# Antibody mutations at a mixed polar and apolar site on a DUF3874 protein

The site on the DUF3874 domain-containing protein from Segatella copri posed a chemical problem: apolar side chains lay among acidic and basic ones. An antibody Fv had to cover the former without burying the latter unpaired.

Target sequence: MDKKFEQISPIKQCFLQVFEPASTPEMGEYLMAAAIFDILKQKFGSSLQVSRIQKLGRELQNIEGLKNQRTRFGTEYLVVRK

Starting Fv: VH: EVQLVQSGAEVKKPGASVKVSCKASGYNILYYLVYWVRQAPGQGLEWIGEIFGLLGLTNFNEKFKSRATLTVDTSTSTAYLELSSLRSEDTAVYYCARGYNMDYWGQGTLVTVSS VL: DIQMTQSPSSLSASVGDRVTITCKASQNIDDYLAWFQQKPGKAPKGLIYSASILQSGVPSRFSGSGSGTDFTLTISSLQPEDFATYYCQQSGGSEDTFGQGTKVEIK

In silico complex, binder last:
Amino acid sequence: MDKKFEQISPIKQCFLQVFEPASTPEMGEYLMAAAIFDILKQKFGSSLQVSRIQKLGRELQNIEGLKNQRTRFGTEYLVVRK
Amino acid sequence: EVQLVQSGAEVKKPGASVKVSCKASGYNILYYLVYWVRQAPGQGLEWIGEIFGLLGLTNFNEKFKSRATLTVDTSTSTAYLELSSLRSEDTAVYYCARGYNMDYWGQGTLVTVSS
Amino acid sequence: DIQMTQSPSSLSASVGDRVTITCKASQNIDDYLAWFQQKPGKAPKGLIYSASILQSGVPSRFSGSGSGTDFTLTISSLQPEDFATYYCQQSGGSEDTFGQGTKVEIK
Repeated sequence: MDKKFEQISPIKQCFLQVFEPASTPEMGEYLMAAAIFDILKQKFGSSLQVSRIQKLGRELQNIEGLKNQRTRFGTEYLVVRK
Repeated sequence: EVQLVQSGAEVKKPGASVKVSCKASGYNILYYLVYWVRQAPGQGLEWIGEIFGLLGLTNFNEKFKSRATLTVDTSTSTAYLELSSLRSEDTAVYYCARGYNMDYWGQGTLVTVSS
Repeated sequence: DIQMTQSPSSLSASVGDRVTITCKASQNIDDYLAWFQQKPGKAPKGLIYSASILQSGVPSRFSGSGSGTDFTLTISSLQPEDFATYYCQQSGGSEDTFGQGTKVEIK
């Protein structure tokens, strides 16, 4: 087994401390990737280890069960804020 | 909870400008798109444009692009639509709405343009 | 620009009826289609987005289907509070456009 599957990336760890994937709109809300990035930067600062929103977007695409939709201004993710 | 409260009705003469406000409460206005839609009396809905305050990004219906300005004031949690060079056909109820899916709507602002 | 054509423009129905309303897009919009309900003197209310996903708090008698250019809103058993005007809206192009509306009236 590839040991990478045993570790949660720093970005995913930070995200899961603040948010969790919502399975339906009833359970949560869509939030822009840029807004998620701003919230995480405010809470974790440099500990987030991400300086660019595109890297956050790629990491969020790898979270199982995290639904998304495209908008003209970027991707939104269906989340519950803890 | 989440609310959008718009400014009151306006009566304007042709050639004037109007500035409609949309005060958001219960959330951070920067984190969600604000949509602007209007409806002339007895008519359907017409999209004017949208703004994402966090990044300062806007998109407009080409029909309005030369006359419309969208802004967000974070200190007052308020979005604004300014429409200049008003004509009688601009008489409508103007609505703001939140988010890509327009899950919350303001109550509407009637703008009447008459001589 | 993408035009949206709703059918019918109006209809009369009774409580308990199954109602269907259609929207056609002038070009492919994938599933970037939403449905709204509006009562006289009120702001519109979102019902369905992404062609088929119910907005929060919307009763399960409402459903949406379709993709590409042909879309349908269905009310399985019409209730007194469902008499309203319904609009579709596309967000698949560079600009949003609404259908012209369908007025659902009491028979």

All structures were computed, and each change in binding reflects a model's prediction for that variant's interface, not a measurement. Numbering is sequential along each chain, and binder residues are marked heavy or light. Each candidate was built on and compared with the current lead, initially the starting Fv.

## 1. Heavy N101L

Heavy N101L amounted to a neutral mutation for predicted binding and was not retained. The CDR-H3 asparagine had hydrogen-bonded to target Q69, whereas leucine only grazed target Y30 and Q69. That hydrogen bond therefore appeared dispensable.

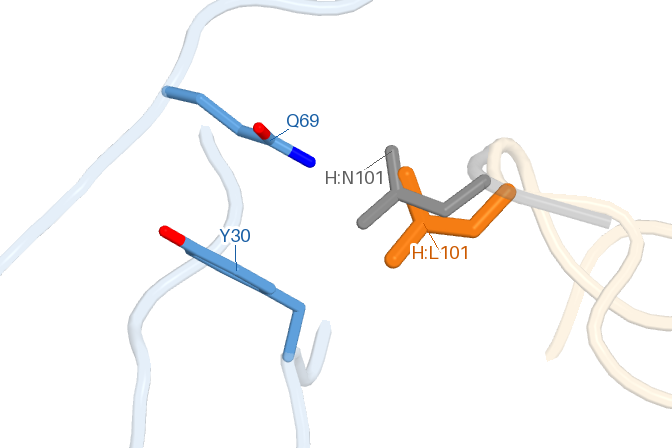
Heavy N101L with target Y30 and Q69; close-ups show the old side chain in gray, the new one in orange and target residues in blue. Throughout, dashed lines are the polar contacts of just the one model drawn; only those that persist from model to model count as bonds in the text.

## 2. Heavy L33F

With heavy L33F in place, the binder was predicted to underperform the current lead by a wide margin. The CDR-H1 leucine had packed against target M32 and F73. The candidate could not be placed reliably, perhaps because a rigid ring overfilled that space.

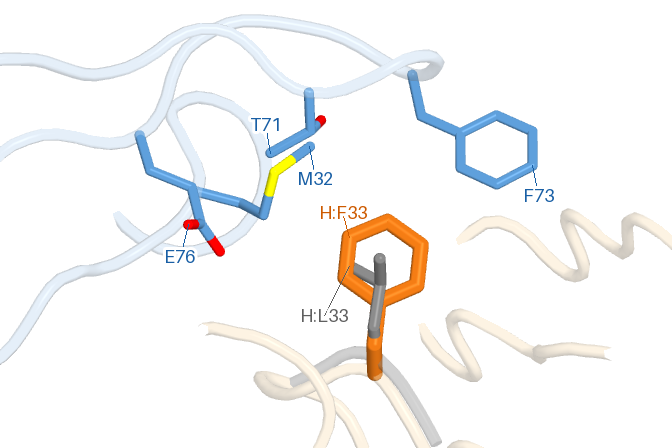
Heavy L33F with target M32, T71, F73 and E76.

## 3. Heavy L54I

When heavy L54I was applied, predicted binding fell sharply. The CDR-H2 leucine had rested on A34, A35 and D38 of a target helix, and no dependable binding geometry emerged for isoleucine. Since the two residues are isomers, shape seemed to matter beyond hydrophobicity.

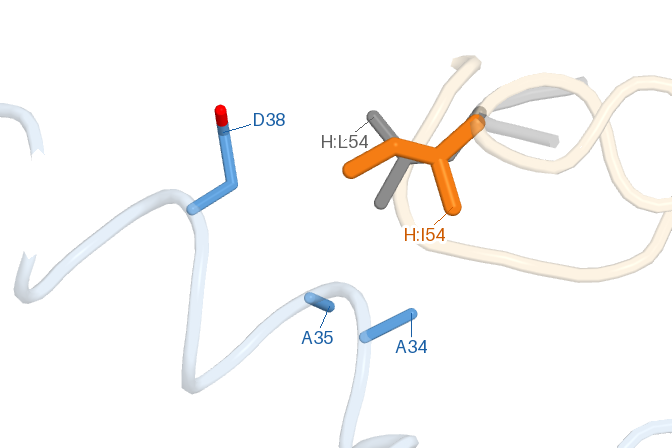
Heavy L54I with target A34, A35 and D38.

## 4. Light G93D

Next to the current lead, the light G93D candidate was predicted to bind about equally well, and it was not adopted. Glycine and aspartate at this CDR-L3 position both hydrogen-bonded to target R72 through the backbone. The added carboxylate formed no salt bridge.

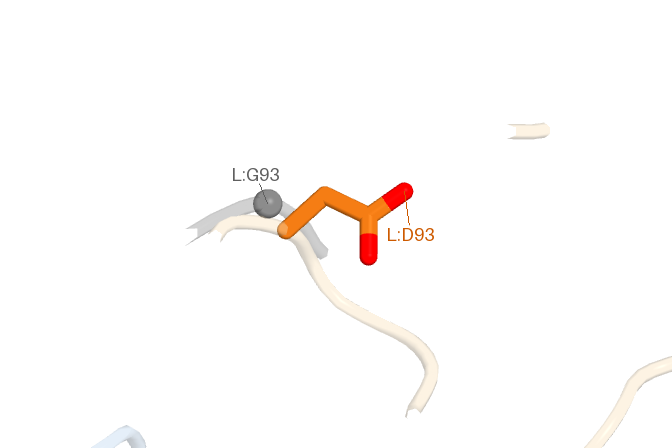
Light G93D, with no target residue close enough to be drawn.

## 5. Heavy I51A and F52L

For heavy I51A with F52L, the comparison with the current lead returned weaker predicted binding. In CDR-H2, heavy A51 lost a marginal contact with target F73, while heavy L52 kept target M32 and F73 but lost A34. Heavy L33 also lost target M32, and heavy Y100 gained target E76. Two smaller side chains may have loosened the apolar packing, although their effects were not separated.

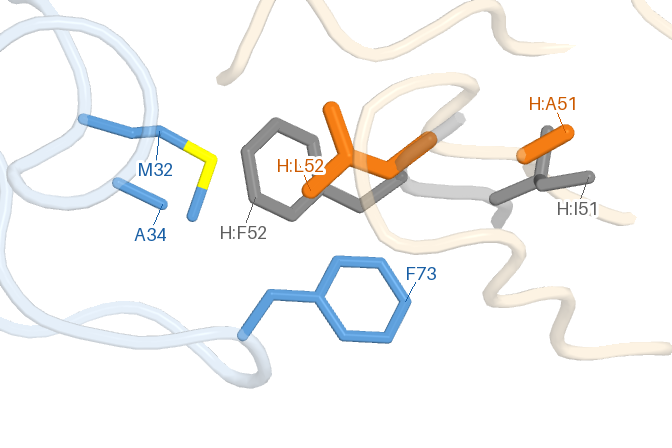
Heavy I51A and F52L with target M32, A34 and F73.

## 6. Light G93T and S94G

Light G93T with S94G proved neutral for predicted binding, leaving the lead unchanged. Both CDR-L3 positions kept their backbone hydrogen bonds to target R72. Such bonds need no particular side chain, which probably explained the tolerance.

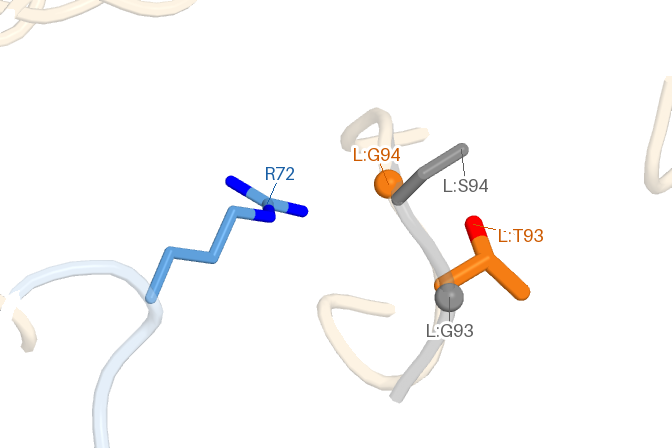
Light G93T and S94G with target R72.

## 7. Heavy L54R

Carrying heavy L54R, the binder fell far short of the current lead in predicted binding. Arginine could in principle have paired with target D38, but the model found no trustworthy arrangement. A long, charged side chain was probably a poor substitute for leucine against target A34 and A35.

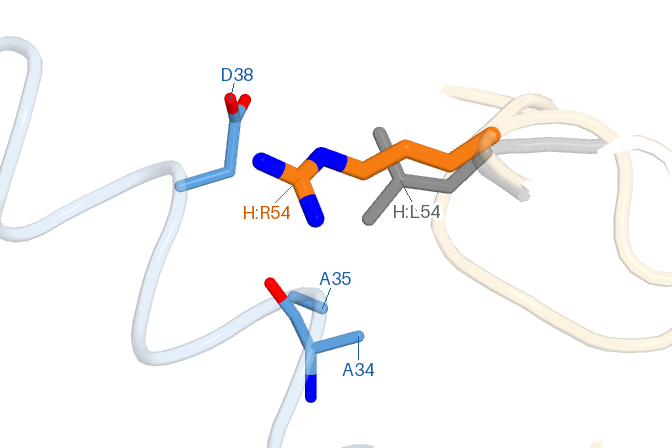
Heavy L54R, laid onto the earlier design's pose, with target A34, A35 and D38.

## 8. Heavy Y32G

On introduction of heavy Y32G, predicted binding dropped steeply, and the complex became uncertain. The CDR-H1 tyrosine had hydrogen-bonded to target E29 and packed against E29 and L31. Glycine has no side chain for either role and may also have loosened the loop.

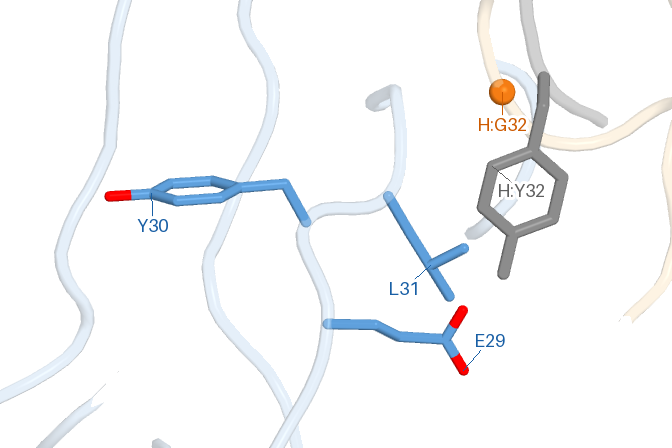
Heavy Y32G with target E29, Y30 and L31.

## 9. Heavy L54W

Relative to the current lead, the heavy L54W candidate was predicted to bind much more weakly. No reliable placement was found. The indole was plausibly too large for the space leucine had occupied beside target A34, A35 and D38.

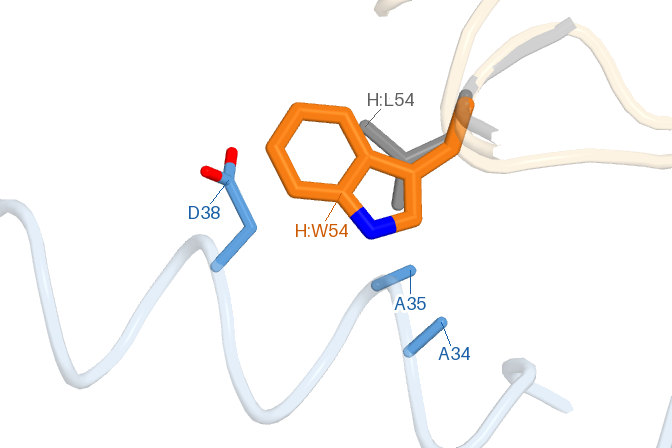
Heavy L54W with target A34, A35 and D38.

## 10. Heavy Y32H and light D30K

For heavy Y32H with light D30K, the computed result was stronger binding, and this candidate became the current lead. Histidine preserved the hydrogen bond to target E29 and the packing on L31, though not the packing on E29. Position 30 of the light chain, in CDR-L1, made no stable target contact before or after. Light framework residue Y49 gained a hydrogen bond to target Y30. That bond may have contributed, but neither mutation could be credited alone.

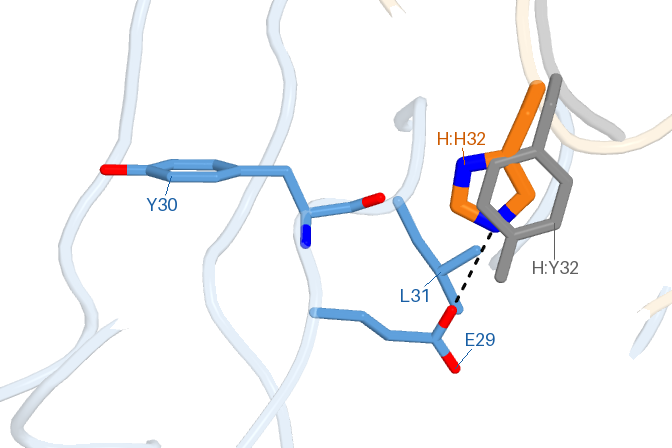
Heavy Y32H with target E29, Y30 and L31.

## 11. Heavy F52Y

Heavy F52Y was an upgrade to predicted binding and was carried forward in the new lead. Tyrosine kept the aromatic packing on target M32 and F73 but lost the contact with A34. Its hydroxyl made no identified hydrogen bond to the target, so the contacts did not explain the gain.

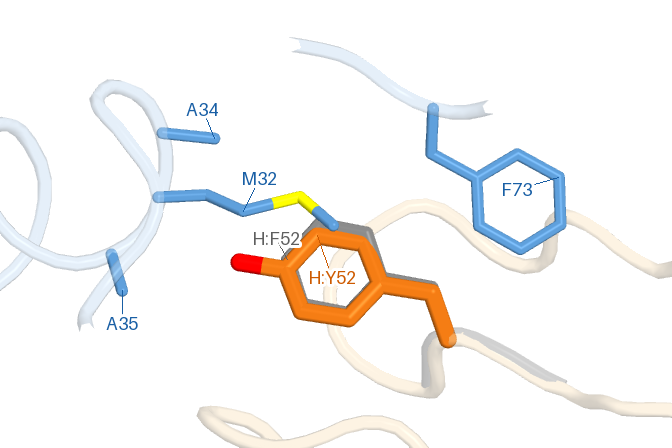
Heavy F52Y with target M32, A34, A35 and F73.

## 12. Heavy Y31E and Y52W

With heavy Y31E and Y52W in place, the binder was predicted to trail the current lead badly, and its position was unresolved. Heavy Y31 in CDR-H1 had covered target A35, D38 and I39 and hydrogen-bonded to D38. Glutamate could have repelled that aspartate, while tryptophan could have crowded target M32 and F73, where heavy Y52 had packed. Either or both may have been responsible.

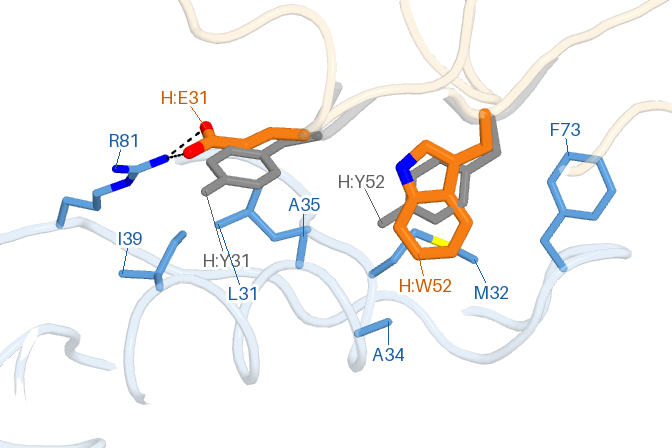
Heavy Y31E and Y52W with target L31, M32, A34, A35, I39, F73 and R81.

## 13. Light S50E

When light S50E was applied, predicted binding went down. The CDR-L2 serine had lightly brushed target Q69, and glutamate brushed N68 and Q69. These faint contacts offered no clear explanation, although an unpaired charge at the interface edge may have been costly.

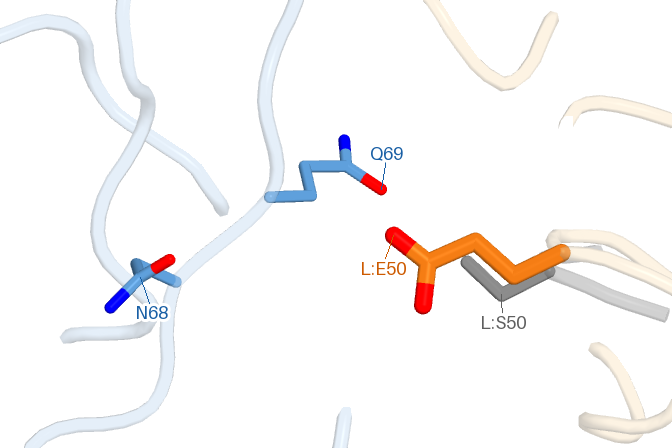
Light S50E with target N68 and Q69.

## 14. Light G92Y

Beside the current lead, the light G92Y candidate was expected to bind about as well, and it was set aside. Neither glycine nor tyrosine at this CDR-L3 position engaged the target consistently, so the ring apparently added no useful surface.

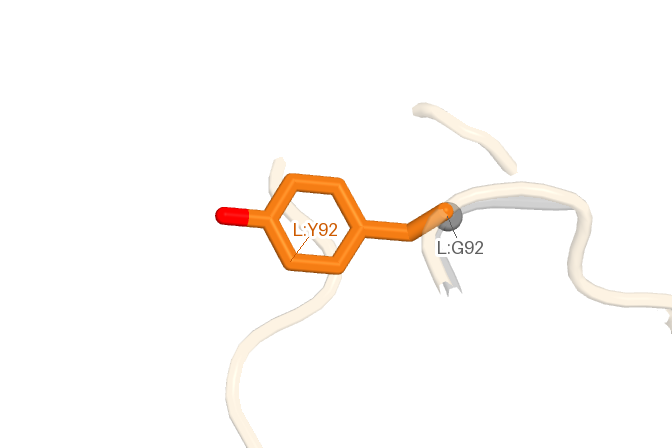
Light G92Y, with no target residue close enough to be drawn.

## 15. Heavy L54W

For heavy L54W, now on the lead containing heavy H32, heavy Y52 and light K30, the prediction was far weaker binding. Leucine's packing on target A34, A35 and D38 again gave way to an uncertain complex. The intervening mutations had apparently made no room for tryptophan.

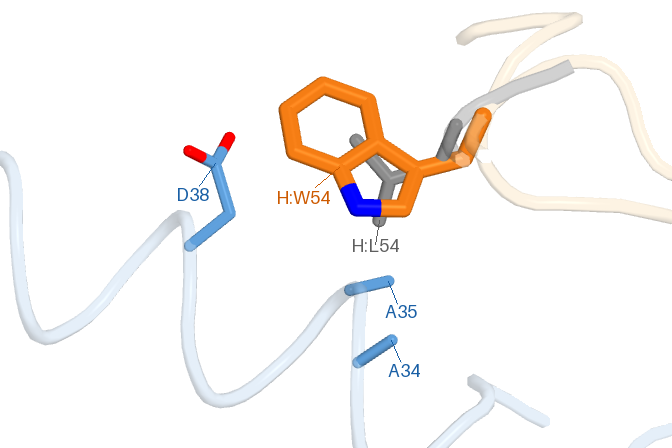
Heavy L54W with target A34, A35 and D38.

## 16. Heavy Y52L and L55Y

Heavy Y52L with L55Y was a large downgrade to predicted binding. Heavy L52 still packed on target M32 and F73, and heavy Y55, also in CDR-H2, still met target A34, so the contacts did not account for the loss. Both candidates with heavy L52 had fared worse, suggesting a preference for a ring there, but each carried a second mutation.

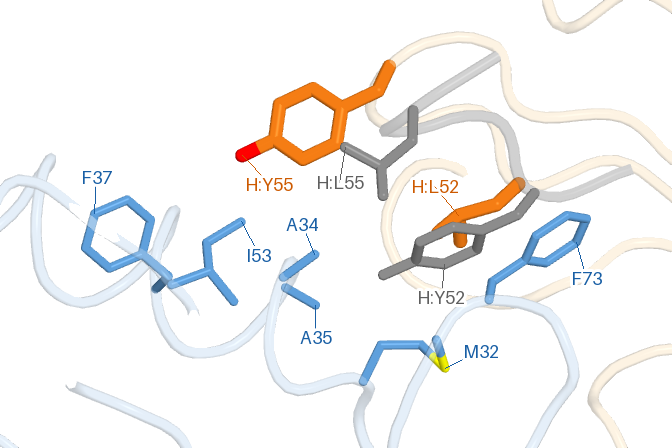
Heavy Y52L and L55Y with target M32, A34, A35, F37, I53 and F73.

## 17. Heavy L54F

With heavy L54F installed, the binder ranked far below the current lead in predicted binding. Phenylalanine retained target A34 and D38 but lost A35, and neighbouring heavy L55 lost target A34. As with the other substitutions here, the helix seemed to accommodate leucine's size and branching better.

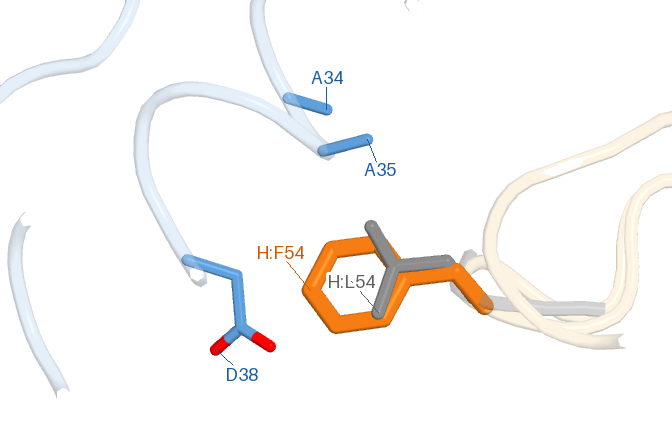
Heavy L54F with target A34, A35 and D38.

## 18. Heavy Y100H

Once heavy Y100H was applied, predicted binding rose, and the mutation was retained. Both tyrosine and histidine at this CDR-H3 position packed on target T71. The smaller ring may have suited the polar surroundings, but no new contact explained the improvement.

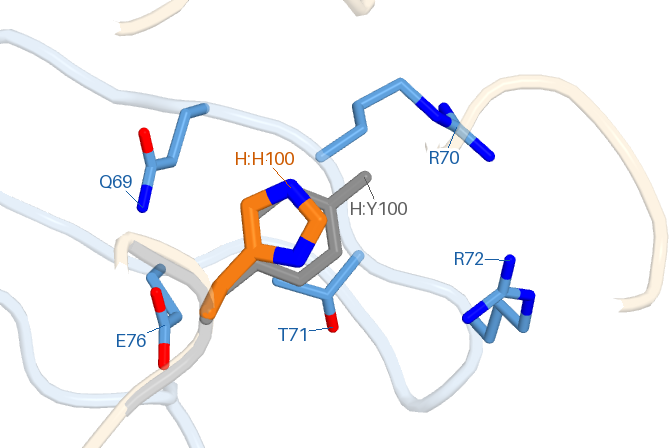
Heavy Y100H with target Q69, R70, T71, R72 and E76.

## Final design

Candidate 18 was the best overall, combining heavy Y32H, F52Y and Y100H with light D30K. It was predicted to bind far better than the starting Fv, with a confidently modelled interface.

Final Fv: VH: EVQLVQSGAEVKKPGASVKVSCKASGYNILYHLVYWVRQAPGQGLEWIGEIYGLLGLTNFNEKFKSRATLTVDTSTSTAYLELSSLRSEDTAVYYCARGHNMDYWGQGTLVTVSS VL: DIQMTQSPSSLSASVGDRVTITCKASQNIKDYLAWFQQKPGKAPKGLIYSASILQSGVPSRFSGSGSGTDFTLTISSLQPEDFATYYCQQSGGSEDTFGQGTKVEIK

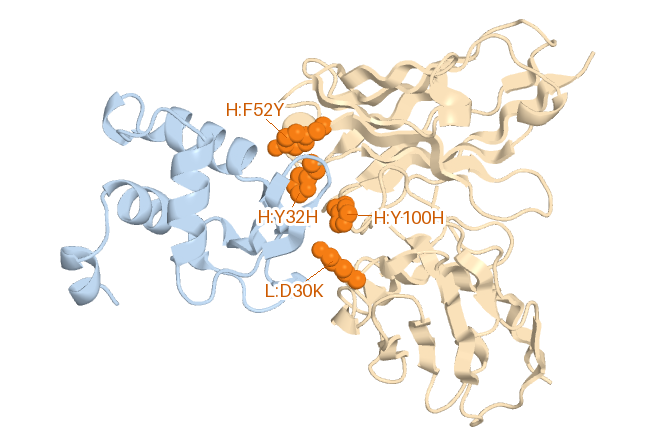
The final complex, with the target in pale blue, the binder in pale orange and side chains that differ from the start as orange spheres.

## What the predictions favored at this site

The predictions favored closely fitted heavy-chain packing. Target M32 and F73 were best met by leucine at heavy 33 and tyrosine at heavy 52, with heavy L57 and N59 also against F73. The target helix bearing A34, A35 and D38 called for leucine at heavy 54, where isoleucine, arginine, phenylalanine and tryptophan all fared far worse. Heavy Y31 and L55 completed that surface, although neither was varied alone.

Polar rings suited the target strands: histidine or tyrosine at heavy 32 hydrogen-bonded to E29 and packed on L31, and histidine was preferred at heavy 100 against T71. Target R72 was held by salt bridges from heavy E50 and light D96, both untested, and by the backbone of light 93 to 95. The substitutions tried at light 92 to 94 and heavy 101 made little difference.

The predictions argued against extra bulk at heavy 33 or 54, glycine at heavy 32 and glutamate at light 50. Less certainly, because the mutations came in pairs, they also disfavored an acid at heavy 31 and leucine or tryptophan at heavy 52.